Interviewer: A methionine sits among glutamates on a strand of our target, a DUF1828 domain-containing protein from Nitrospirota.

The target sequence is: MSDAMSPLWPDVRRTLAESFPQSYDLEPGGALALDLGQDGWLLEIRPDGKVLCQYGVAMDDVMSLMSDGTPEDLGTDEVAKQAKYFIQPAVSKYRDLLLKSGFAEESEMNEEYVAVSFERPVDFHNVGKVQDLIRWCCRQIGGSM

The starting minibinder is: SETPRERAQRLFDEALAEVLAAIAKLEGEPREKALGEAAWAALWFPELPEDELARIEEVGLYVTPEGRFTMKIRLDAQ

Computed backbone of the complex, before any changes:
Amino acid sequence: MSDAMSPLWPDVRRTLAESFPQSYDLEPGGALALDLGQDGWLLEIRPDGKVLCQYGVAMDDVMSLMSDGTPEDLGTDEVAKQAKYFIQPAVSKYRDLLLKSGFAEESEMNEEYVAVSFERPVDFHNVGKVQDLIRWCCRQIGGSM
Amino acid sequence: SETPRERAQRLFDEALAEVLAAIAKLEGEPREKALGEAAWAALWFPELPEDELARIEEVGLYVTPEGRFTMKIRLDAQ
């Protein structure tokens, strides 16, 4: 249940931030993030030793795209169906590639967003392999580094 | 034996029973919000595409003390 911080995280985080100057904090001292190219994917490196590639849409954005009317005119189930529809082309593009590379797929939905995440463990004792994985994700999903 | 759709529905029903127990511990507006979200999830889950249903390995339903409801579906986990 707990996703405890690795004791190696402070040193790993510093090394990764130096290696990827475009990275940023999701929270001070917390997960490190990179935006992956034009498609709106996010890469996270988490203190518990996981790398995550995520694509999602906010429900407010879906409601804006679906209607010129007010949000009160839309049913929650209809918005959720449309959010799933908007997400599928982006996810389908990279799903097989990510699954073959050891990521596990998880979808997440709540009143604020629908997202699909691909998550895999990494070994913070081998920062070079973590860096290689991050570069690989940037090339495959982001289109370039 | 269980079809993929029947298995997926069973996993959802088990997760739903657990989250409903958690929701029952809430009161007032948070409970009402969470119940509405759970009802919505129950209507939406069976509408997932057949090929997605066949890939489901786990379903988790969660609620916070504020009544925020989240559904998580893990696919192809072996």

What do the comparisons rest on?

Designer: Every effect comes from a model's assessment of a predicted interface, so structures and outcomes alike are computed, not measured.

Interviewer: With the starting binder as the current lead, what does E52D/R74L do to it?

Designer: It is predicted to be deleterious. E52, in helix 3, forms a salt bridge with target K84, while R74, in strand 2, only grazes target E105 and E106. The shorter aspartate may not reach the lysine, but the mutant has no reliable placement, and either mutation could be responsible.

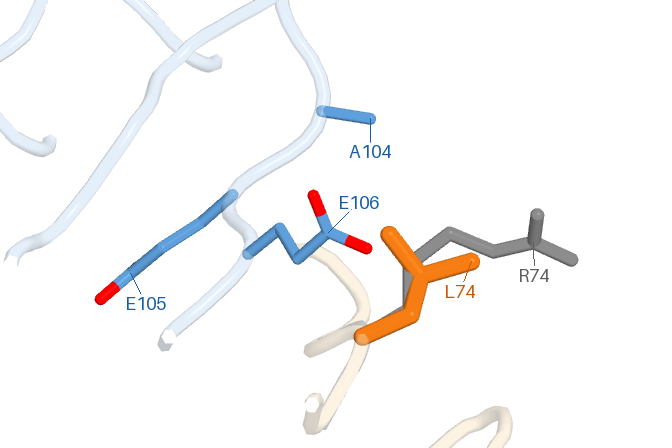
R74L is shown with the old side chain gray, the new one orange, and target A104, E105 and E106 blue. Throughout, dashed lines are the polar contacts of just the one model drawn; the description keeps to bonds found in a majority of the models.

Interviewer: What about L48F?

Designer: This mutant is a poorer predicted binder. The loop residue L48 just brushes target K84. Phenylalanine is bulkier, but its position is uncertain, so the contacts offer no explanation.

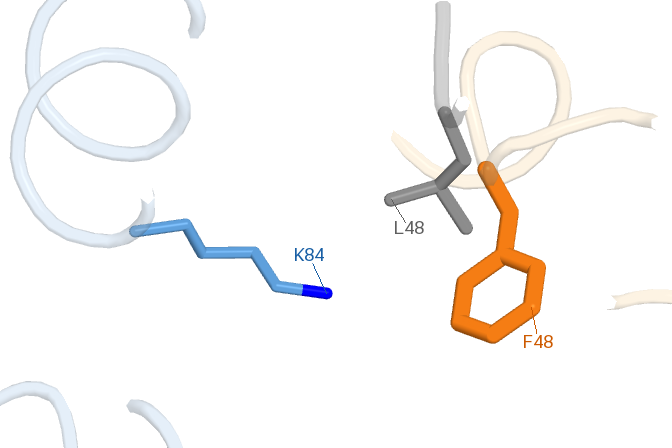
L48F is shown beside target K84.

Interviewer: And L48Y/E52K?

Designer: That is predicted to be strongly deleterious. The loop gains bulk, and the partner of target K84 becomes positive. Repulsion is plausible, though the complex is uncertain and the tyrosine may contribute.

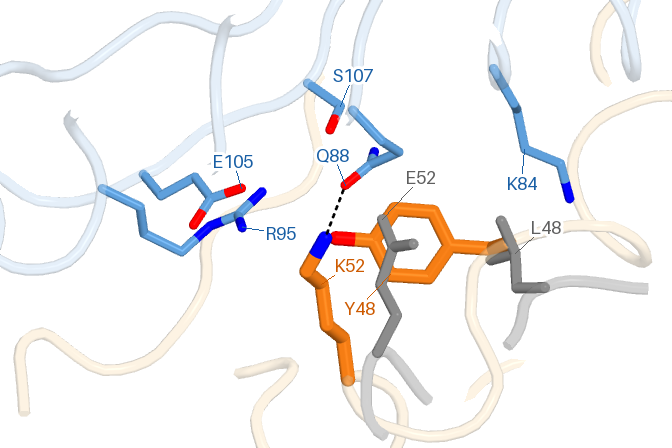
L48Y/E52K appears with target K84, Q88, R95, E105 and S107.

Interviewer: How does E52W/I73N fare?

Designer: It is a far poorer predicted binder, with no dependable pose. Tryptophan cannot form the salt bridge to target K84. I73 shares a backbone hydrogen bond with target S107, and asparagine, less suited to strands, might also loosen that pairing.

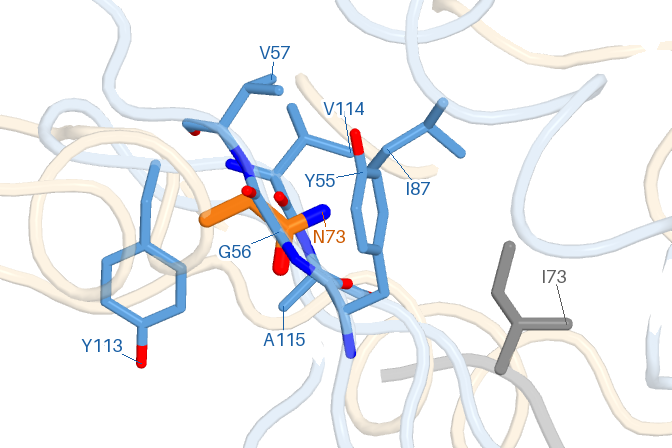
I73N is overlaid on the earlier pose, near target Y55, V57, I87 and Y113.

Interviewer: What happens with W44E/K72N?

Designer: The pair is predicted to be strongly deleterious. W44, in helix 2, rests against target K84 and M109, and K72 lies along target E106 and E108. The new contacts are unclear, but losing either a broad ring over methionine or a positive charge between glutamates could be costly.

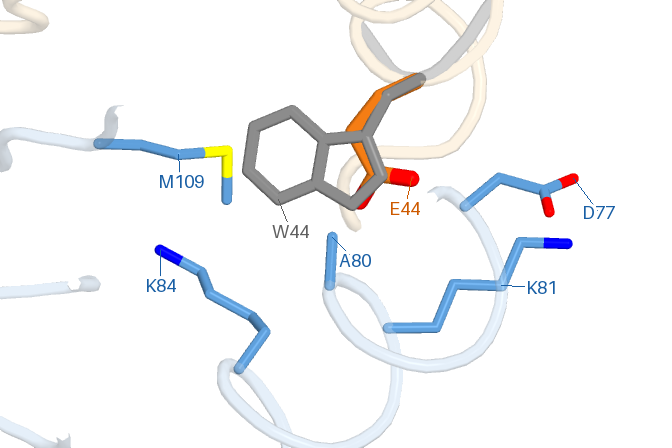
W44E is overlaid on the earlier pose, near target A80, K81, K84 and M109.

Interviewer: And R68Q?

Designer: It is predicted to be neutral and is not kept. R68, in strand 2, forms a salt bridge with target E112, whereas glutamine only skims target N110 and E112. That bridge appears dispensable, as exposed ones often are.

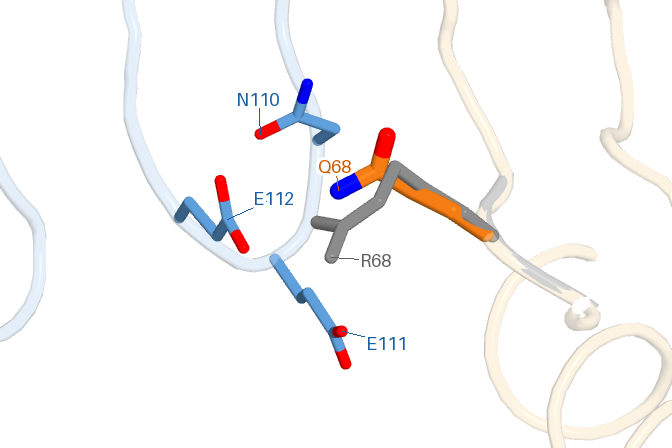
R68Q appears with target N110, E111 and E112.

Interviewer: What does R55Q/K72Q do?

Designer: It makes a poorer predicted binder. R55, in helix 3, pairs with target E105, despite the like charge of target R95 nearby. Both mutations remove positive charge facing the acidic strand, a possible cause, although the mutant cannot be placed with confidence.

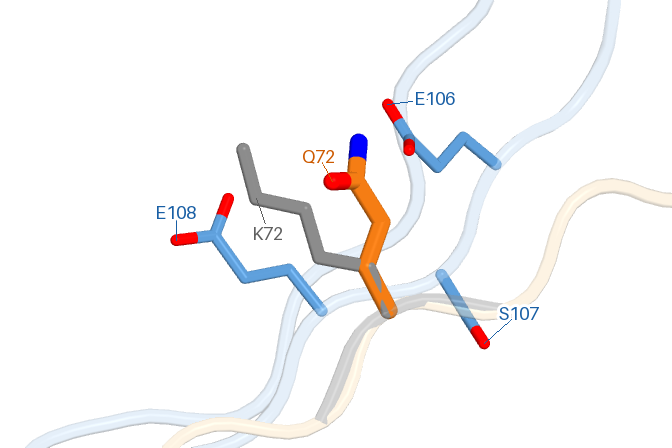
K72Q is overlaid on the earlier pose, beside target E106, S107 and E108.

Interviewer: How about E37G/K72H?

Designer: The predicted effect is neutral, so the current lead stays. Glycine removes a negative charge near target E111 and makes no lasting contact. Histidine keeps the packing against target E108 and adds a hydrogen bond to it, while R74 takes over contact with target E106. Gains and losses may cancel.

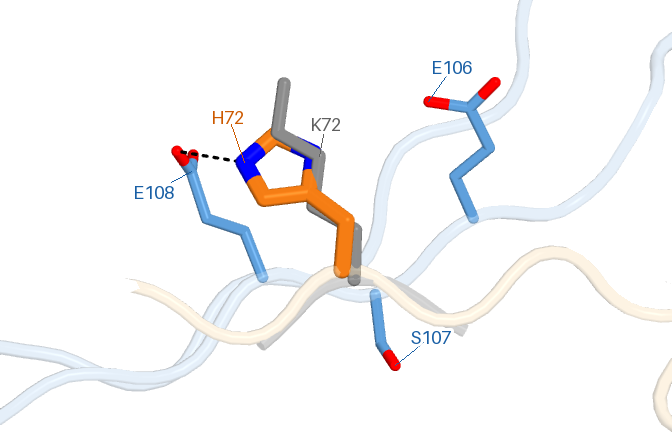
K72H appears with target E106, S107 and E108.

Interviewer: And T70F?

Designer: It is predicted to be deleterious. T70, in strand 2, sits against target E108. A small polar side chain may suit that charged surface better than a large ring, though the ring's placement is unresolved.

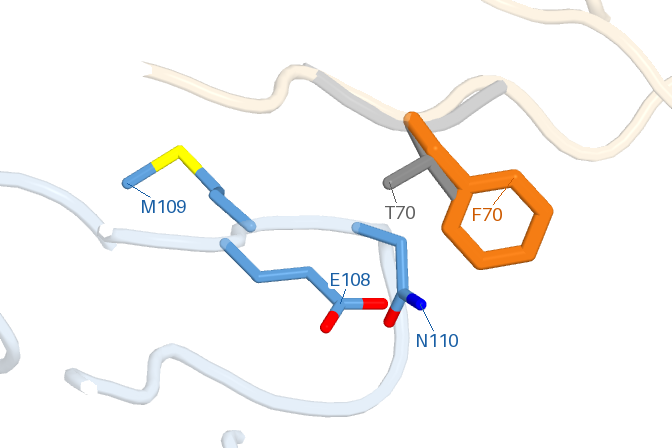
T70F is overlaid on the earlier pose, beside target E108, M109 and N110.

Interviewer: What comes of K72N/R74A?

Designer: The result is a far poorer predicted binder, without a trustworthy pose. Strand 2 loses two long, positive side chains near target E105, E106 and E108. Charge complementarity probably suffers, but the two effects cannot be separated.

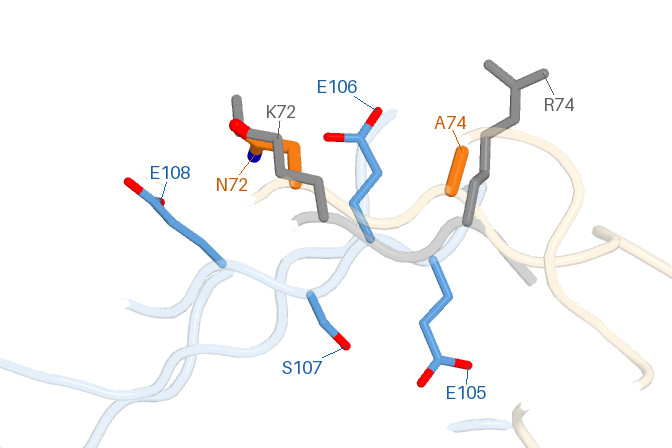
K72N/R74A appears with target E105 through E108.

Interviewer: And E52L?

Designer: This mutation is predicted to be deleterious. Leucine's contacts are uncertain, but it cannot form a salt bridge with target K84. As a single mutation, it gives more direct evidence that the glutamate is useful.

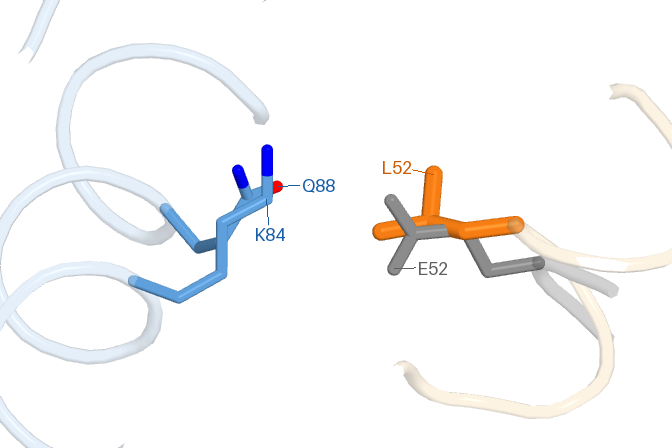
E52L is shown near target K84 and Q88.

Interviewer: What about F69V?

Designer: It is predicted to be beneficial, and the mutant becomes the current lead. Either side chain makes only glancing contact around target M109 and N110. Elsewhere, W40 gains packing against target N110 and E111, and E37 against E111, while K33 loses its salt bridge to that glutamate. The smaller, strand-friendly valine may let helix 2 settle closer.

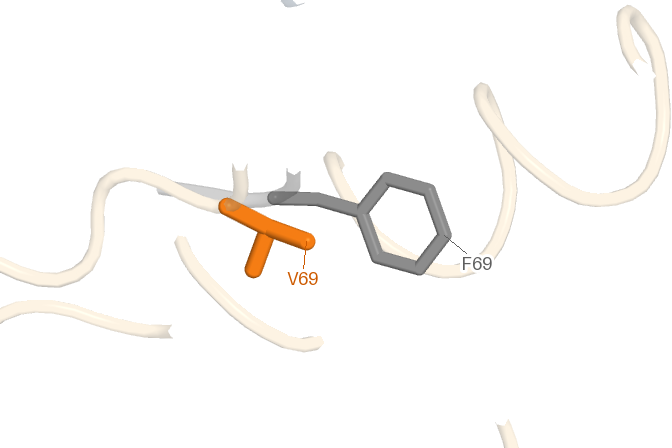
F69V is shown with no target residue close enough to draw.

Interviewer: How does V19I compare?

Designer: It is neutral in the prediction and is not carried forward. This helix 1 position has no consistent target contact with either side chain. R74 picks up packing against target A104 and a salt bridge with target E106, without evident benefit.

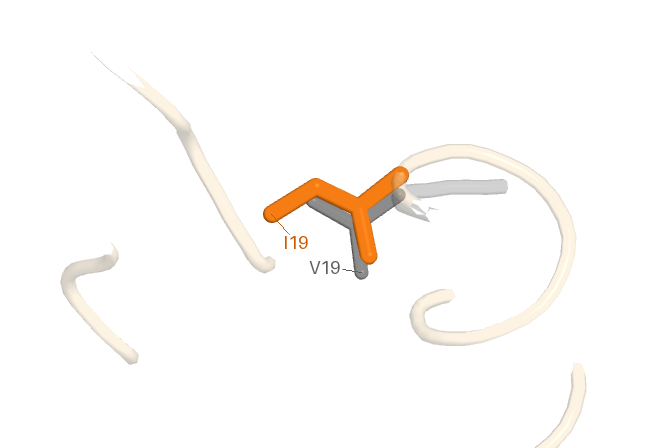
V19I is shown with no target residue within drawing range.

Interviewer: And M71R?

Designer: That is a far poorer predicted binder. M71, in strand 2, meets target M109 through both a backbone hydrogen bond and packing. The mutant has no convincing pose, but a charge is probably hard to accommodate against this nonpolar spot, however acidic the surroundings.

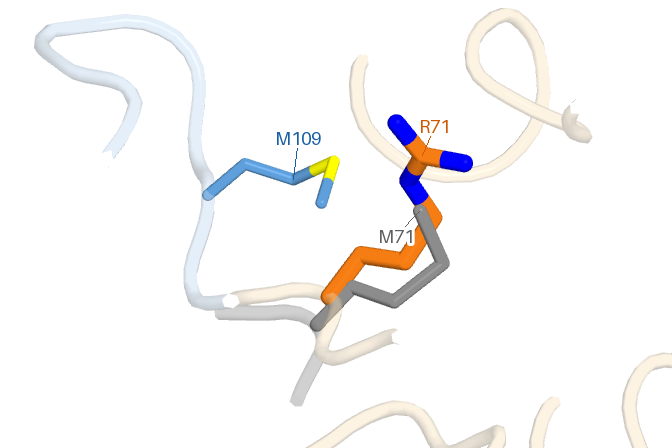
M71R is overlaid on the earlier pose, beside target M109.

Interviewer: What does I73F/L75Y do?

Designer: The pair is predicted to be beneficial and joins F69V in the current lead. The backbone hydrogen bonds to target S107 and E105 persist. Where leucine packs only against target E105, tyrosine spans E105 through S107 and hydrogen-bonds to S107, though T70 loses contact with target E108. The wider coverage may explain the gain, but phenylalanine could contribute too.

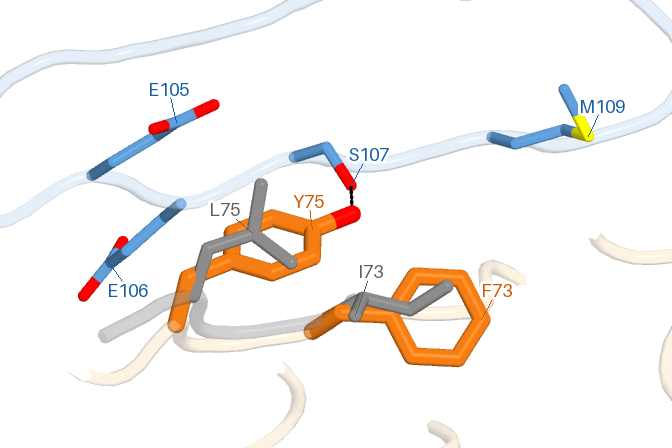
I73F/L75Y appears with target E105, E106, S107 and M109.

Interviewer: How about R68N/Y75H?

Designer: It is predicted to be strongly deleterious. Asparagine gives up arginine's packing against target N110 and E112, along with the salt bridge. Histidine retains tyrosine's contacts, and T70 and F73 even gain packing. Given that R68Q is neutral in the starting binder, the contacts don't explain so large a drop.

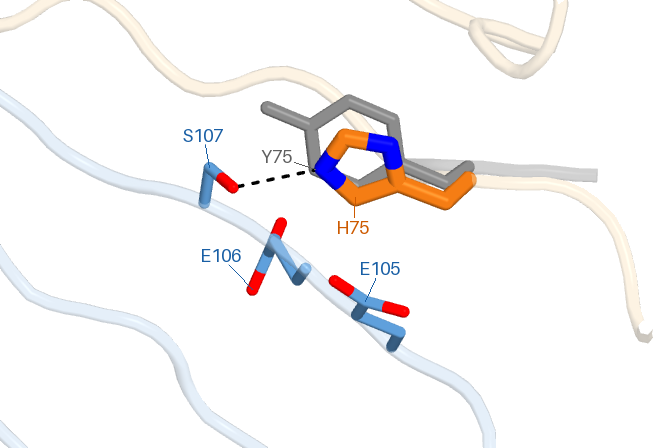
Y75H appears with target E105, E106 and S107.

Interviewer: And E37K?

Designer: This mutant is a poorer predicted binder. Lysine turns a like-charge encounter with target E111 into a salt bridge, but W40 loses its packing against target N110 and E111. That packing may be worth more than the charge pair.

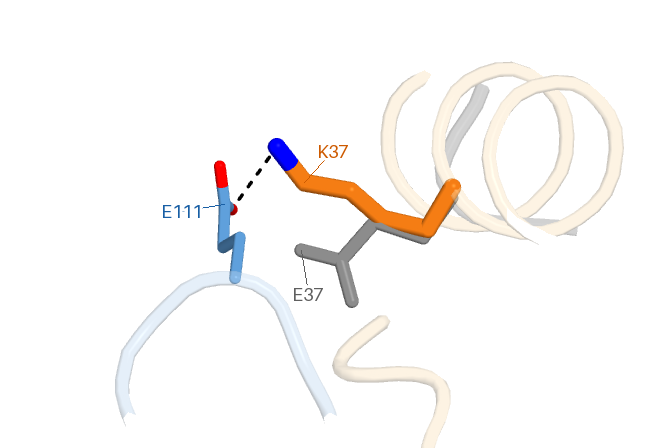
E37K is shown beside target E111.

Interviewer: What about E37K/R55K?

Designer: It is also predicted to be deleterious. K37 touches target E111 without a salt bridge, and K55 lacks arginine's bridge to target E105. W40 loses the same contacts again, and M71 stops packing against target M109. T70 regains target E108, which apparently does not compensate.

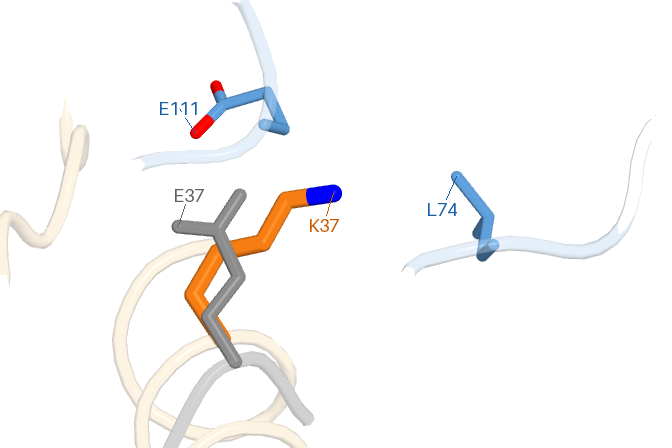
E37K appears with target L74 and E111.

Interviewer: And L48F in the current lead?

Designer: Here it gives a better predicted binder and is kept. Leucine now leans on target K84, whereas phenylalanine reaches target M109, a good partner for an aromatic ring. The same mutation is predicted to be deleterious in the starting binder, so the strand 2 mutations may alter what the loop can reach.

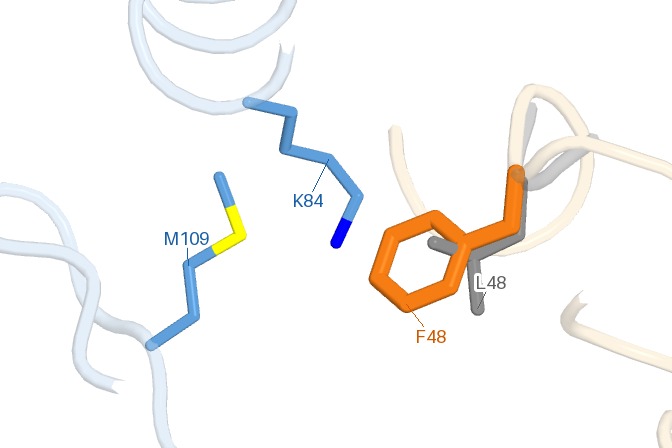
L48F appears with target K84 and M109.

Interviewer: Which design is best overall?

Designer: L48F/F69V/I73F/L75Y is a far better predicted binder than the start, with a confidently modelled interface.

Its sequence is: SETPRERAQRLFDEALAEVLAAIAKLEGEPREKALGEAAWAALWFPEFPEDELARIEEVGLYVTPEGRVTMKFRYDAQ

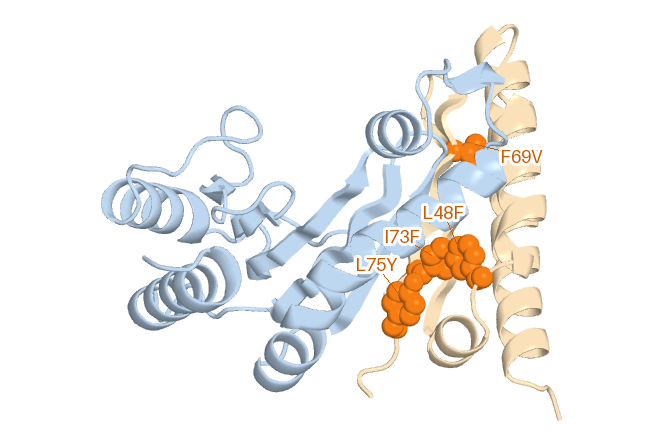
The whole final complex shows the target in pale blue and the binder in pale orange, with side chains that differ from the start as orange spheres.

Interviewer: So what does this target want from a binder?

Designer: The predictions favor a strand whose backbone at positions 71, 73 and 75 pairs with target M109, S107 and E105, with nonpolar side chains gathered around M109: W40, W44, M71 and, in the final background, F48. They prefer valine to phenylalanine at 69, and the aromatic pair F73 and Y75 to isoleucine and leucine. Around that core, they favor glutamate at 52 for target K84 and a small polar residue at 70. Positive side chains at 55, 72 and 74 seem to suit the acidic strand, though that evidence comes from double mutants, one of which tolerates histidine at 72.

The predictions argue against a charge at 71, a bulky ring at 70, removing the acid at 52, and gaining a salt bridge at 37 at the expense of W40's packing.